Reading a Minibinder Interface: Questions and Answers on an Asinivirinae Phage Protein

The target is a phage protein from Asinivirinae, and the sequence shown may be one domain of it.

Target sequence: MEDWKVRLVEEYKQLLERMEKLSIALSKEEFYEKVGRVQHFYMVSQYTGMRIYKEALEDRLKDLGIKVE

Starting binder sequence: SIYQQMFDEAEAKIRALAKKIKNETDPDERFEILQETIKAVLESIKGLTQAGINDPGMTFKLAQEVLELNLQLADLLQKVIRAYVAKQ

In silico complex, binder last:
Amino acid sequence: MEDWKVRLVEEYKQLLERMEKLSIALSKEEFYEKVGRVQHFYMVSQYTGMRIYKEALEDRLKDLGIKVE
Amino acid sequence: SIYQQMFDEAEAKIRALAKKIKNETDPDERFEILQETIKAVLESIKGLTQAGINDPGMTFKLAQEVLELNLQLADLLQKVIRAYVAKQ
């Protein structure tokens, strides 16, 4: 597989990992209380942006015919 | 809640843009509709975020609602992008 396609797959996997960690943190009330309302909402915004980014990468992979396990 | 009302207003606007892009055949106009949609979604996410930041009565439970509303806005954007890319 071409090098840039390998990097695309790696980028997608790294994004999924970061999204999972952020999602877990955002799901915990003790985390909300620890970081406060302002930081929590900026992280909500951050996670929403990551969702858009993830979906774009998935569409690119689909267009290229690349399946990611 | 005020967050649900903000979302409902944004959703109506974005769904109208989705319908508009499906019916438009001029490539330049279709691209303009896509750009308008991206702007509307980002402004709505920012609006919900700022409202949450500015709400001194905010609770974790309500913050979870706002997260879900933001994710629905992201999903609506995907819907318009798919309509833009589709043959029409």
């Amino acid at each position: 597989m071409e090098d840039w396609k390998v990097r695309l797959v790696e980028e997608y996997k790294q994004l999924l990992e970061r999204m999972e960690k952020l999602s877990i943190a955002l799901s915990k009330e003790e985390f909300y209380e620890k970081v406060g309302r302002v930081q929590h909402f900026y992280m909500v915004s951050q996670y929403t942006g990551m969702r858009i980014y993830k979906e774009a990468l998935e569409d690119r992979l689909k267009d290229l015919g690349i399946k990611v396990e | 809640s005020i967050y649900q009302q903000m979302f409902d207003e944004a959703e109506a606007k974005i769904r109208a843009l989705a319908k508009k892009i499906k019916n438009e055949t001029d490539p330049d106009e279709r691209f303009e509709i896509l750009q308008e949609t991206i702007k509307a979604v980002l402004e709505s996410i920012k609006g919900l975020t700022q409202a949450g930041i500015n709400d001194p009565g905010m609770t974790f439970k309500l913050a979870q609602e706002v997260l879900e509303l933001n994710l629905q806005l992201a999903d609506l954007l995907q819907k318009v992008i798919r309509a833009y890319v589709a043959k029409q």

Every structure here is a computed model, and the direction of each change in binding is likewise a computational prediction that no measurement has confirmed.

Predict the consequence of G52S, V66T and Q78W for target engagement. Gly52 sits in the binder's helix 2, Val66 and Gln78 in its helix 3, and the parent is the starting design.
Result: Probably weaker engagement, so the parent stays. In the parent, the backbone of Gly52 hydrogen-bonds to target Arg37; Ser52 instead rests on target Phe41. Val66 lies against Phe41, and Thr66 hardly reaches it. Trp78 keeps the hydrogen bond to target Asp59 and adds contact with Ile52 and Ala56. The lost backbone bond and the more polar residue facing Phe41 may outweigh that gain, though the three mutations are not separated.

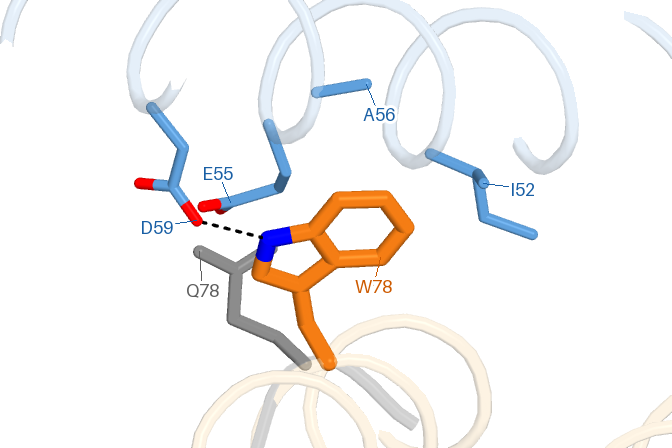
Close-up of Q78W, with the old side chain in gray, the new one in orange and target residues Ile52, Glu55, Ala56 and Asp59 in blue. Dashes in these pictures mark polar contacts in a single prediction; a bond that most other predictions lack is treated as absent in the text.

Can you tell me whether the variant with G52F (helix 2) and D75E (helix 3) is better, worse or the same as the parent for binding the target?
Result: Much worse, by prediction, and the parent is kept. Gly52 offers its backbone to target Arg37, while Asp75 forms a salt bridge with target Arg51, close to the like charge of Glu55. In the variant, the model cannot place either new side chain reliably, so its contacts explain little. One plausible factor is size: phenylalanine is far bulkier than glycine.

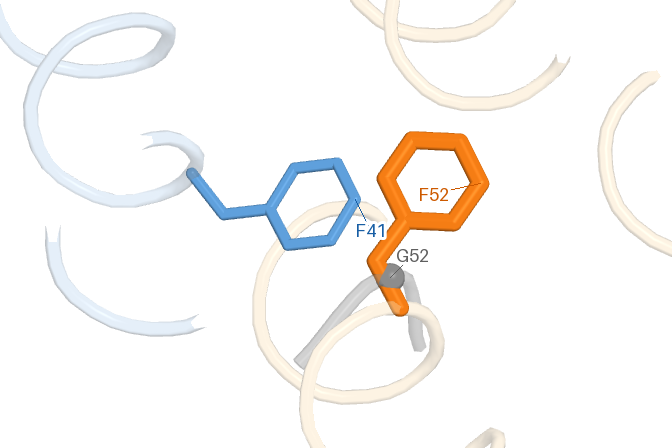
Close-up of G52F, with target residue Phe41.

I'm deciding whether to order the variant with I45V (helix 2), M58F (the loop before helix 3) and Q64V (helix 3). Does it bind the target better or worse than the parent?
Result: Much worse, according to the prediction; none of the three is carried forward. Val45 still sits on target Thr48, and Phe58 still covers Arg37 and Phe41, as Met58 does. Val64 keeps only a faint touch on Leu26. Binder Asn70 even gains a hydrogen bond to Thr48. These contacts do not account for so large a drop.

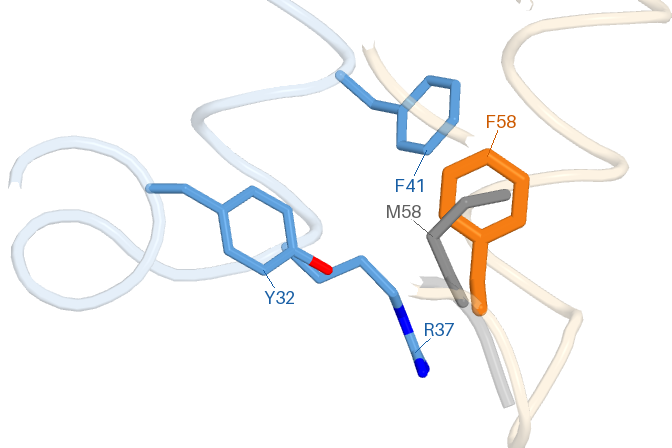
Close-up of M58F, with target residues Tyr32, Arg37 and Phe41.

Could F60H, Q64I and L71Q, all in helix 3, cost the binder some of its grip on the target?
Result: Yes, the grip is predicted to loosen, and the parent stands. Phe60 covers target Ser27, Lys28, Glu29 and Tyr32; His60 covers the same four and adds a hydrogen bond to the backbone of Leu26. Gln71 keeps Leu71's contacts with Tyr47 and Arg51 and hydrogen-bonds to Arg51. Ile64 makes only slight contact, much like Gln64. Perhaps the new polar bonds do not repay the greasy surface given up at 60 and 71.

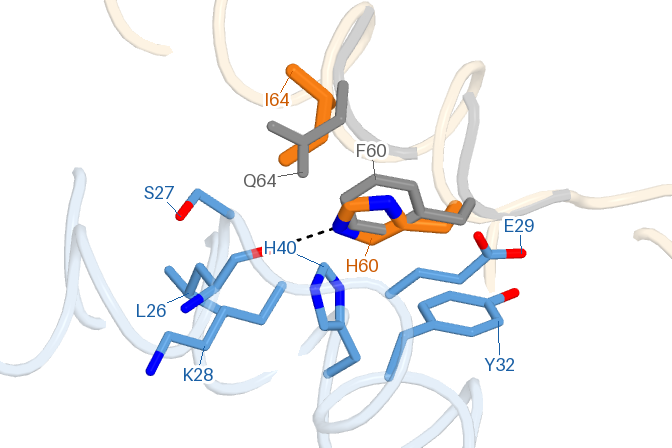
Close-up of F60H and Q64I, with target residues Leu26, Ser27, Lys28, Glu29, Tyr32 and His40.

Predict the consequence of A63L and Q78H, both in helix 3, for target engagement.
Result: Probably weaker engagement, leaving the parent unchanged. Ala63 touches only target Phe41, whereas Leu63 spreads over Tyr32, His40, Phe41 and Val44. His78 keeps Gln78's hydrogen bond to Asp59 and its contact with Glu55. Elsewhere, Gly52 loses its backbone bond to Arg37. A larger side chain at 63 may crowd the helices apart slightly, but the pairing leaves that unproven.

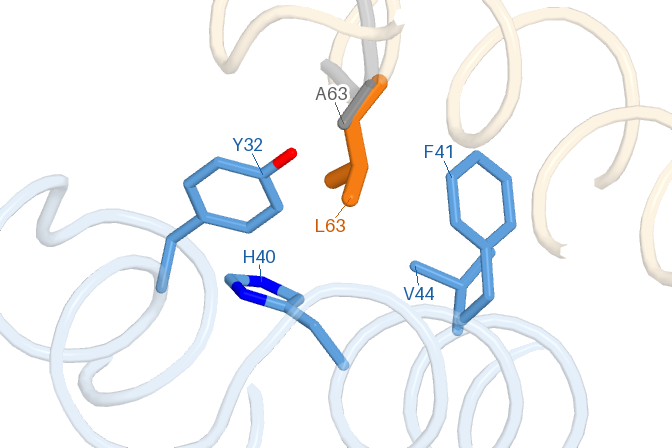
Close-up of A63L, with target residues Tyr32, His40, Phe41 and Val44.

Is the variant with T49V (helix 2) and Q78H (helix 3) better, worse or the same as the parent for binding the target?
Result: Better, by prediction, and both mutations are carried forward: the parent now has Val49 and His78. Thr49 lies against target Phe41, Tyr42 and Ser45; Val49 keeps Phe41 and Ser45. His78 rests on Glu55 and Asp59 and retains the hydrogen bond to Asp59. A greasier residue facing Phe41 is a reasonable explanation, but the two mutations share the credit.

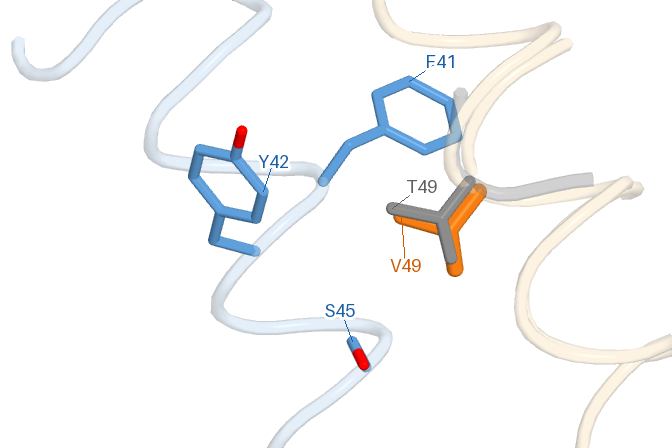
Close-up of T49V, with target residues Phe41, Tyr42 and Ser45.

Suppose I'm deciding whether to order the variant with Q64W and A74S, both in helix 3. Does it bind the target better or worse than the parent?
Result: Worse; binding is expected to drop, and the parent remains. Trp64 settles against target Leu26 and Ser27, where Gln64 makes only faint contact. Ala74 touches Arg51 and Ile52, and Ser74 keeps only Ile52. The added hydroxyl may suit greasy Ile52 less well, though Trp64 could equally be responsible.

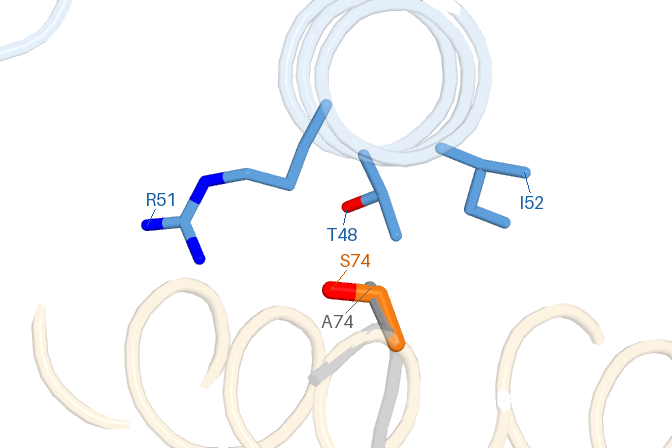
Close-up of A74S, with target residues Thr48, Arg51 and Ile52.

Could P56F (loop), A63E and H78F (both helix 3) cost the binder some of its grip on the target?
Result: Yes, a great deal of it in the prediction, so the parent is retained. Glu63 reaches target Tyr32, His40 and Phe41 and hydrogen-bonds to His40. Phe78 gains Ile52 and Ala56 but loses His78's hydrogen bond to Asp59. Position 56 stays at the fringe of Arg37, and Asp55 loses its backbone bond to that residue. A likely contributor is the placing of a charge beside aromatic Phe41.

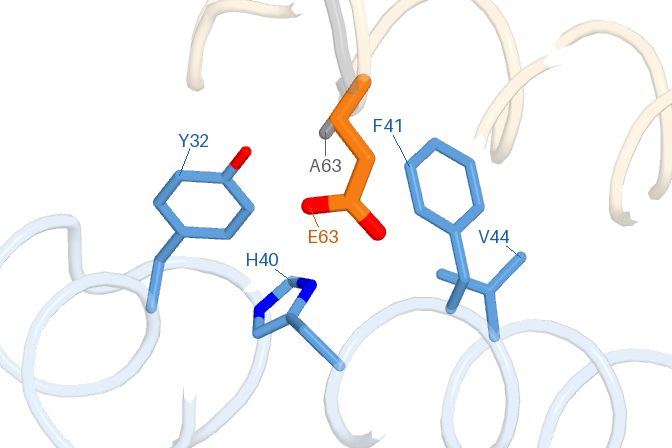
Close-up of A63E, with target residues Tyr32, His40, Phe41 and Val44.

Predict the consequence of I45Y and G52V, in helix 2, together with V66I, in helix 3, for target engagement.
Result: Probably much weaker engagement; nothing is carried forward. Tyr45 still sits on target Thr48 and Ile66 on Phe41. Val52 keeps the backbone bond to Arg37 and also touches Phe41. Meanwhile Val49 loses Ser45, and both Ile53 and Met58 lose Phe41. All three new side chains are larger, so crowding may have shifted the neighbors.

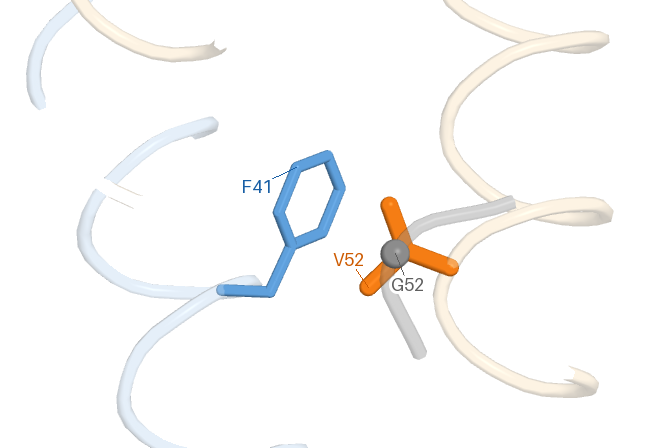
Close-up of G52V, with target residue Phe41.

How does the variant with F60R and V66I, both in helix 3, compare with the parent for binding the target: better, worse or the same?
Result: Much worse, as predicted, and the parent holds. Arg60 covers the same target residues as Phe60, namely Ser27, Lys28, Glu29 and Tyr32, and adds a salt bridge with Glu29. Ile66 still meets Phe41, but Asp55 loses its backbone bond to Arg37. The salt bridge may not make up for the lost aromatic ring, especially with Lys28 bringing a like charge nearby.

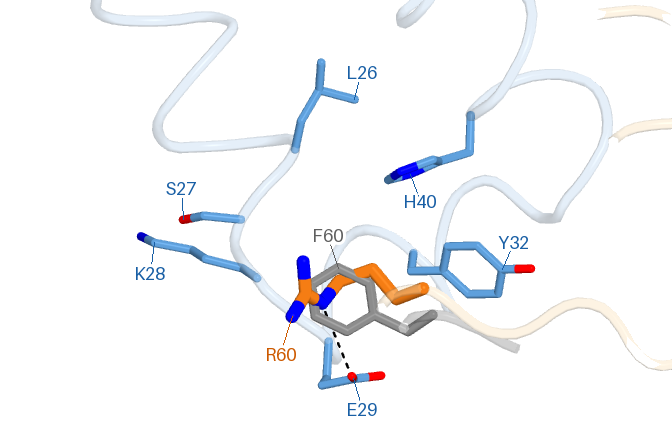
Close-up of F60R, with target residues Leu26, Ser27, Lys28, Glu29, Tyr32 and His40.

I'm weighing an order for the variant with S44G (helix 2), M58A (loop) and L62D (helix 3). Does it bind the target better or worse than the parent?
Result: Better; binding is predicted to improve, and all three mutations join the parent. Position 44 has no lasting target contact before or after. Ala58 keeps the backbone bond to target Tyr32 and the contact with Phe41 but gives up Arg37. Asp62 only grazes Phe41. Nearby, Phe60 gains His40, Ala63 gains Tyr32 and Leu67 gains Tyr47. The smaller residue at 58 may let these neighbors sit closer, though no single mutation is isolated.

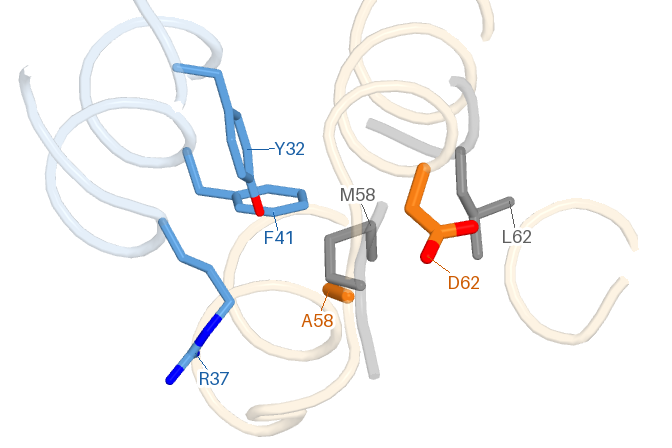
Close-up of M58A and L62D, with target residues Tyr32, Arg37 and Phe41.

Could D62K, A63S and D75E, all in helix 3, cost the binder some of its grip on the target?
Result: Yes, the grip is expected to loosen, and the parent is unchanged. Ser63 keeps Ala63's contacts with target Tyr32 and Phe41 and adds a hydrogen bond to His40. Lys62, like Asp62, only skims Phe41. Glu75 loses Asp75's salt bridge with Arg51 while staying near the like charge of Glu55. That lost charge pairing is a plausible cause, but not an isolated one.

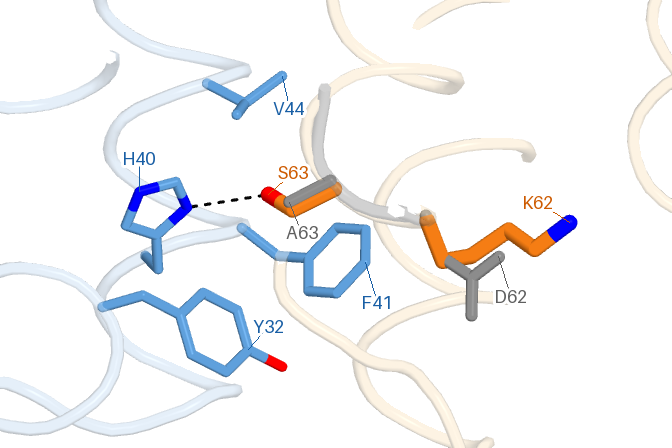
Close-up of A63S and D62K, with target residues Tyr32, His40, Phe41 and Val44.

Predict the consequence of N54D (helix 2), A58R (loop) and F60N (helix 3) for target engagement.
Result: Probably much weaker engagement, so the parent stays. Asn60 hydrogen-bonds to target Glu29 and still meets Tyr32, but Phe60's contacts with Ser27, Lys28 and His40 are gone. Arg58 keeps Ala58's backbone bond to Tyr32 and its contact with Phe41. Asp54 loses a marginal touch on Arg37. The small polar residue at 60 covers less of the target, which probably contributes.

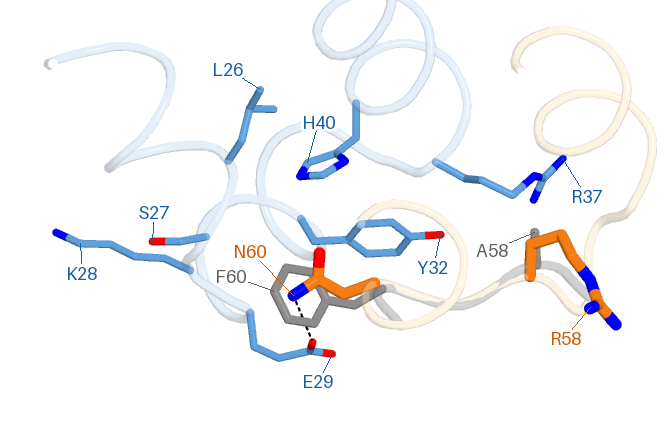
Close-up of F60N and A58R, with target residues Ser27, Lys28, Glu29, Tyr32, Arg37 and His40 among those drawn.

Is the variant with G52M and I53L, in helix 2, and L77T, in helix 3, better, worse or the same as the parent for binding the target?
Result: Much worse, in the prediction, and none of it is kept. Met52 retains the backbone bond to target Arg37 and adds Phe41. Leu53 still covers Val38, Phe41 and Tyr42 but loses its own backbone bond to Arg37. Thr77 drops a slight contact with Ile52. Ala58 and Val66 also lose contacts, with Tyr32 and Phe41. Bulk at 52 may be disturbing the fit.

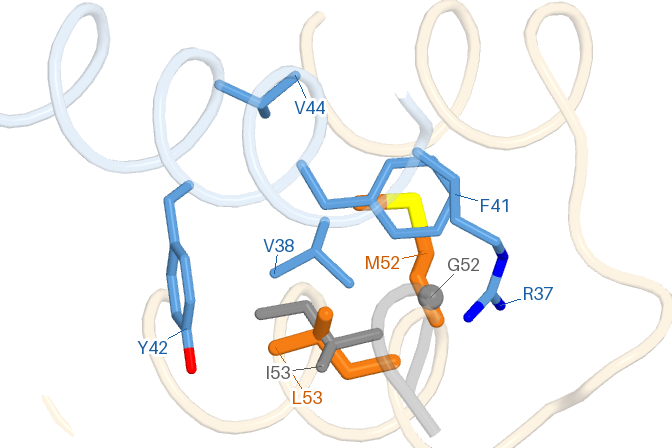
Close-up of I53L and G52M, with target residues Arg37, Val38, Phe41, Tyr42 and Val44.

I'm deciding whether to order the variant with A58M (loop) and N70S (helix 3). Does it bind the target better or worse than the parent?
Result: Much worse; a large drop is predicted, and the parent stands. Met58 regains target Arg37 while keeping Phe41 and the backbone bond to Tyr32. Ser70 still touches Thr48 but loses Asn70's hydrogen bond to it. Phe60 loses His40, and Leu67 loses Tyr47. Either the bulkier residue at 58 or the missing hydrogen bond could be to blame.

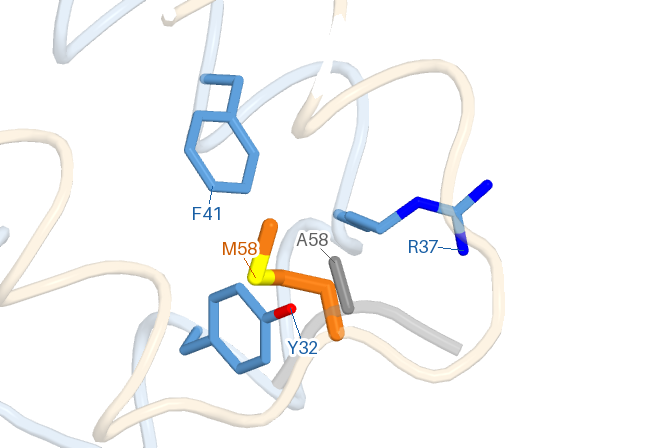
Close-up of A58M, with target residues Tyr32, Arg37 and Phe41.

Could K46R and I53V, in helix 2, and P56E, in the loop, cost the binder some of its grip on the target?
Result: No, the grip is predicted to stay about as before, and the parent is not replaced. Val53 keeps everything Ile53 has: the backbone bond to target Arg37 and contact with Val38, Phe41 and Tyr42. Glu56 lies more firmly against Arg37, a residue of opposite charge. Position 46 has no lasting contact either way. Valine resembles isoleucine in shape and greasiness, which fits the small effect.

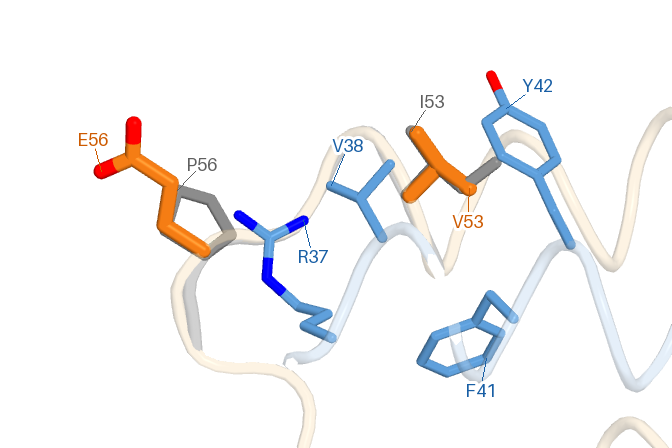
Close-up of I53V and P56E, with target residues Arg37, Val38, Phe41 and Tyr42.

Predict the consequence of K22A (helix 1), D62E and N70T (both helix 3) for target engagement.
Result: Probably no real change in engagement, and the parent remains. Thr70 preserves both the contact and the hydrogen bond that Asn70 makes with target Thr48. Glu62 keeps the charge of Asp62 and the same glancing touch on Phe41. Position 22 has no lasting target contact. Phe60 loses His40 and Leu67 loses Tyr47, yet the prediction hardly moves. The like-for-like chemistry at 62 and 70 may be why.

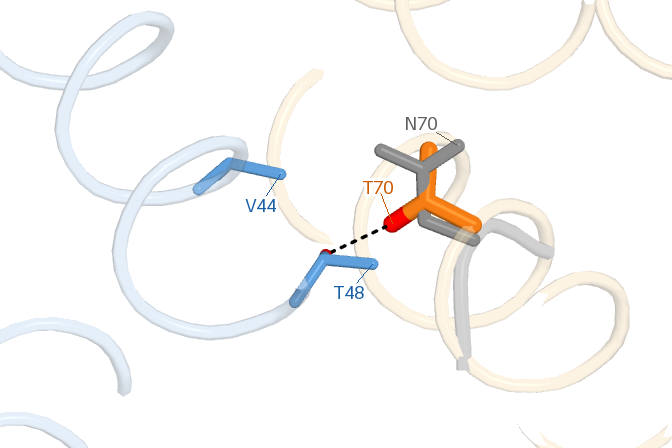
Close-up of N70T, with target residues Val44 and Thr48.

Can you say whether the variant with I53P (helix 2) and N70H (helix 3) is better, worse or the same as the parent for binding the target?
Result: Much worse, by prediction, and the parent is kept. Pro53 is modelled with all of Ile53's contacts, including the backbone bond to target Arg37. His70 keeps the hydrogen bond to Thr48 and adds Ser45. The listed contacts therefore do not explain the drop. Proline commonly disrupts helices, which is a possible reason.

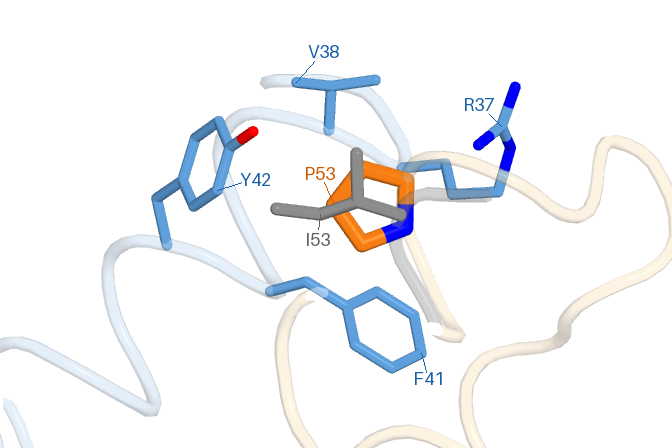
Close-up of I53P, with target residues Arg37, Val38, Phe41 and Tyr42.

The best design overall is thus the parent that emerges from the S44G, M58A and L62D variant. It carries those three mutations plus T49V and Q78H, and it is predicted to bind far better than the starting design.

Final binder sequence: SIYQQMFDEAEAKIRALAKKIKNETDPDERFEILQETIKAVLEGIKGLVQAGINDPGATFKDAQEVLELNLQLADLLHKVIRAYVAKQ

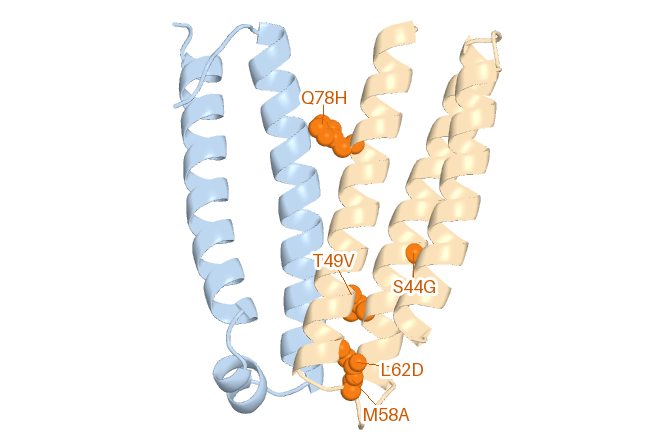
The whole final complex, with the target in pale blue, the binder in pale orange and the side chains that differ from the start as orange spheres.

What does this target want from a binder? The predictions favor a greasy surface around target Phe41, built from Val49, Ile53 and Val66 with small Ala58 and Ala63 between them. Isoleucine or valine seems to serve at 53; proline and leucine appear only in much weaker variants. At 52, glycine is favored, since every replacement comes in a weaker variant, even where the backbone bond to Arg37 survives.

At 60, phenylalanine is favored over histidine, arginine or asparagine for covering the patch from Ser27 to Tyr32, even though each replacement gains a polar bond. Farther along helix 3, the predictions favor Leu71 beside Tyr47 and Arg51, Ala74 against Ile52, and Asp75 paired with Arg51. Position 70 appears to want a side chain that hydrogen-bonds to Thr48, with asparagine or threonine both acceptable. Histidine at 78, bonded to Asp59, is part of the best design, though its own share is unknown.

What the predictions advise against is bulk at 52, 58 or 63, a charge at 63, and trading greasy contact for a lone polar bond at 60 or 71. Most of these mutations were tried in company, so each lesson is a leaning, not a proven rule.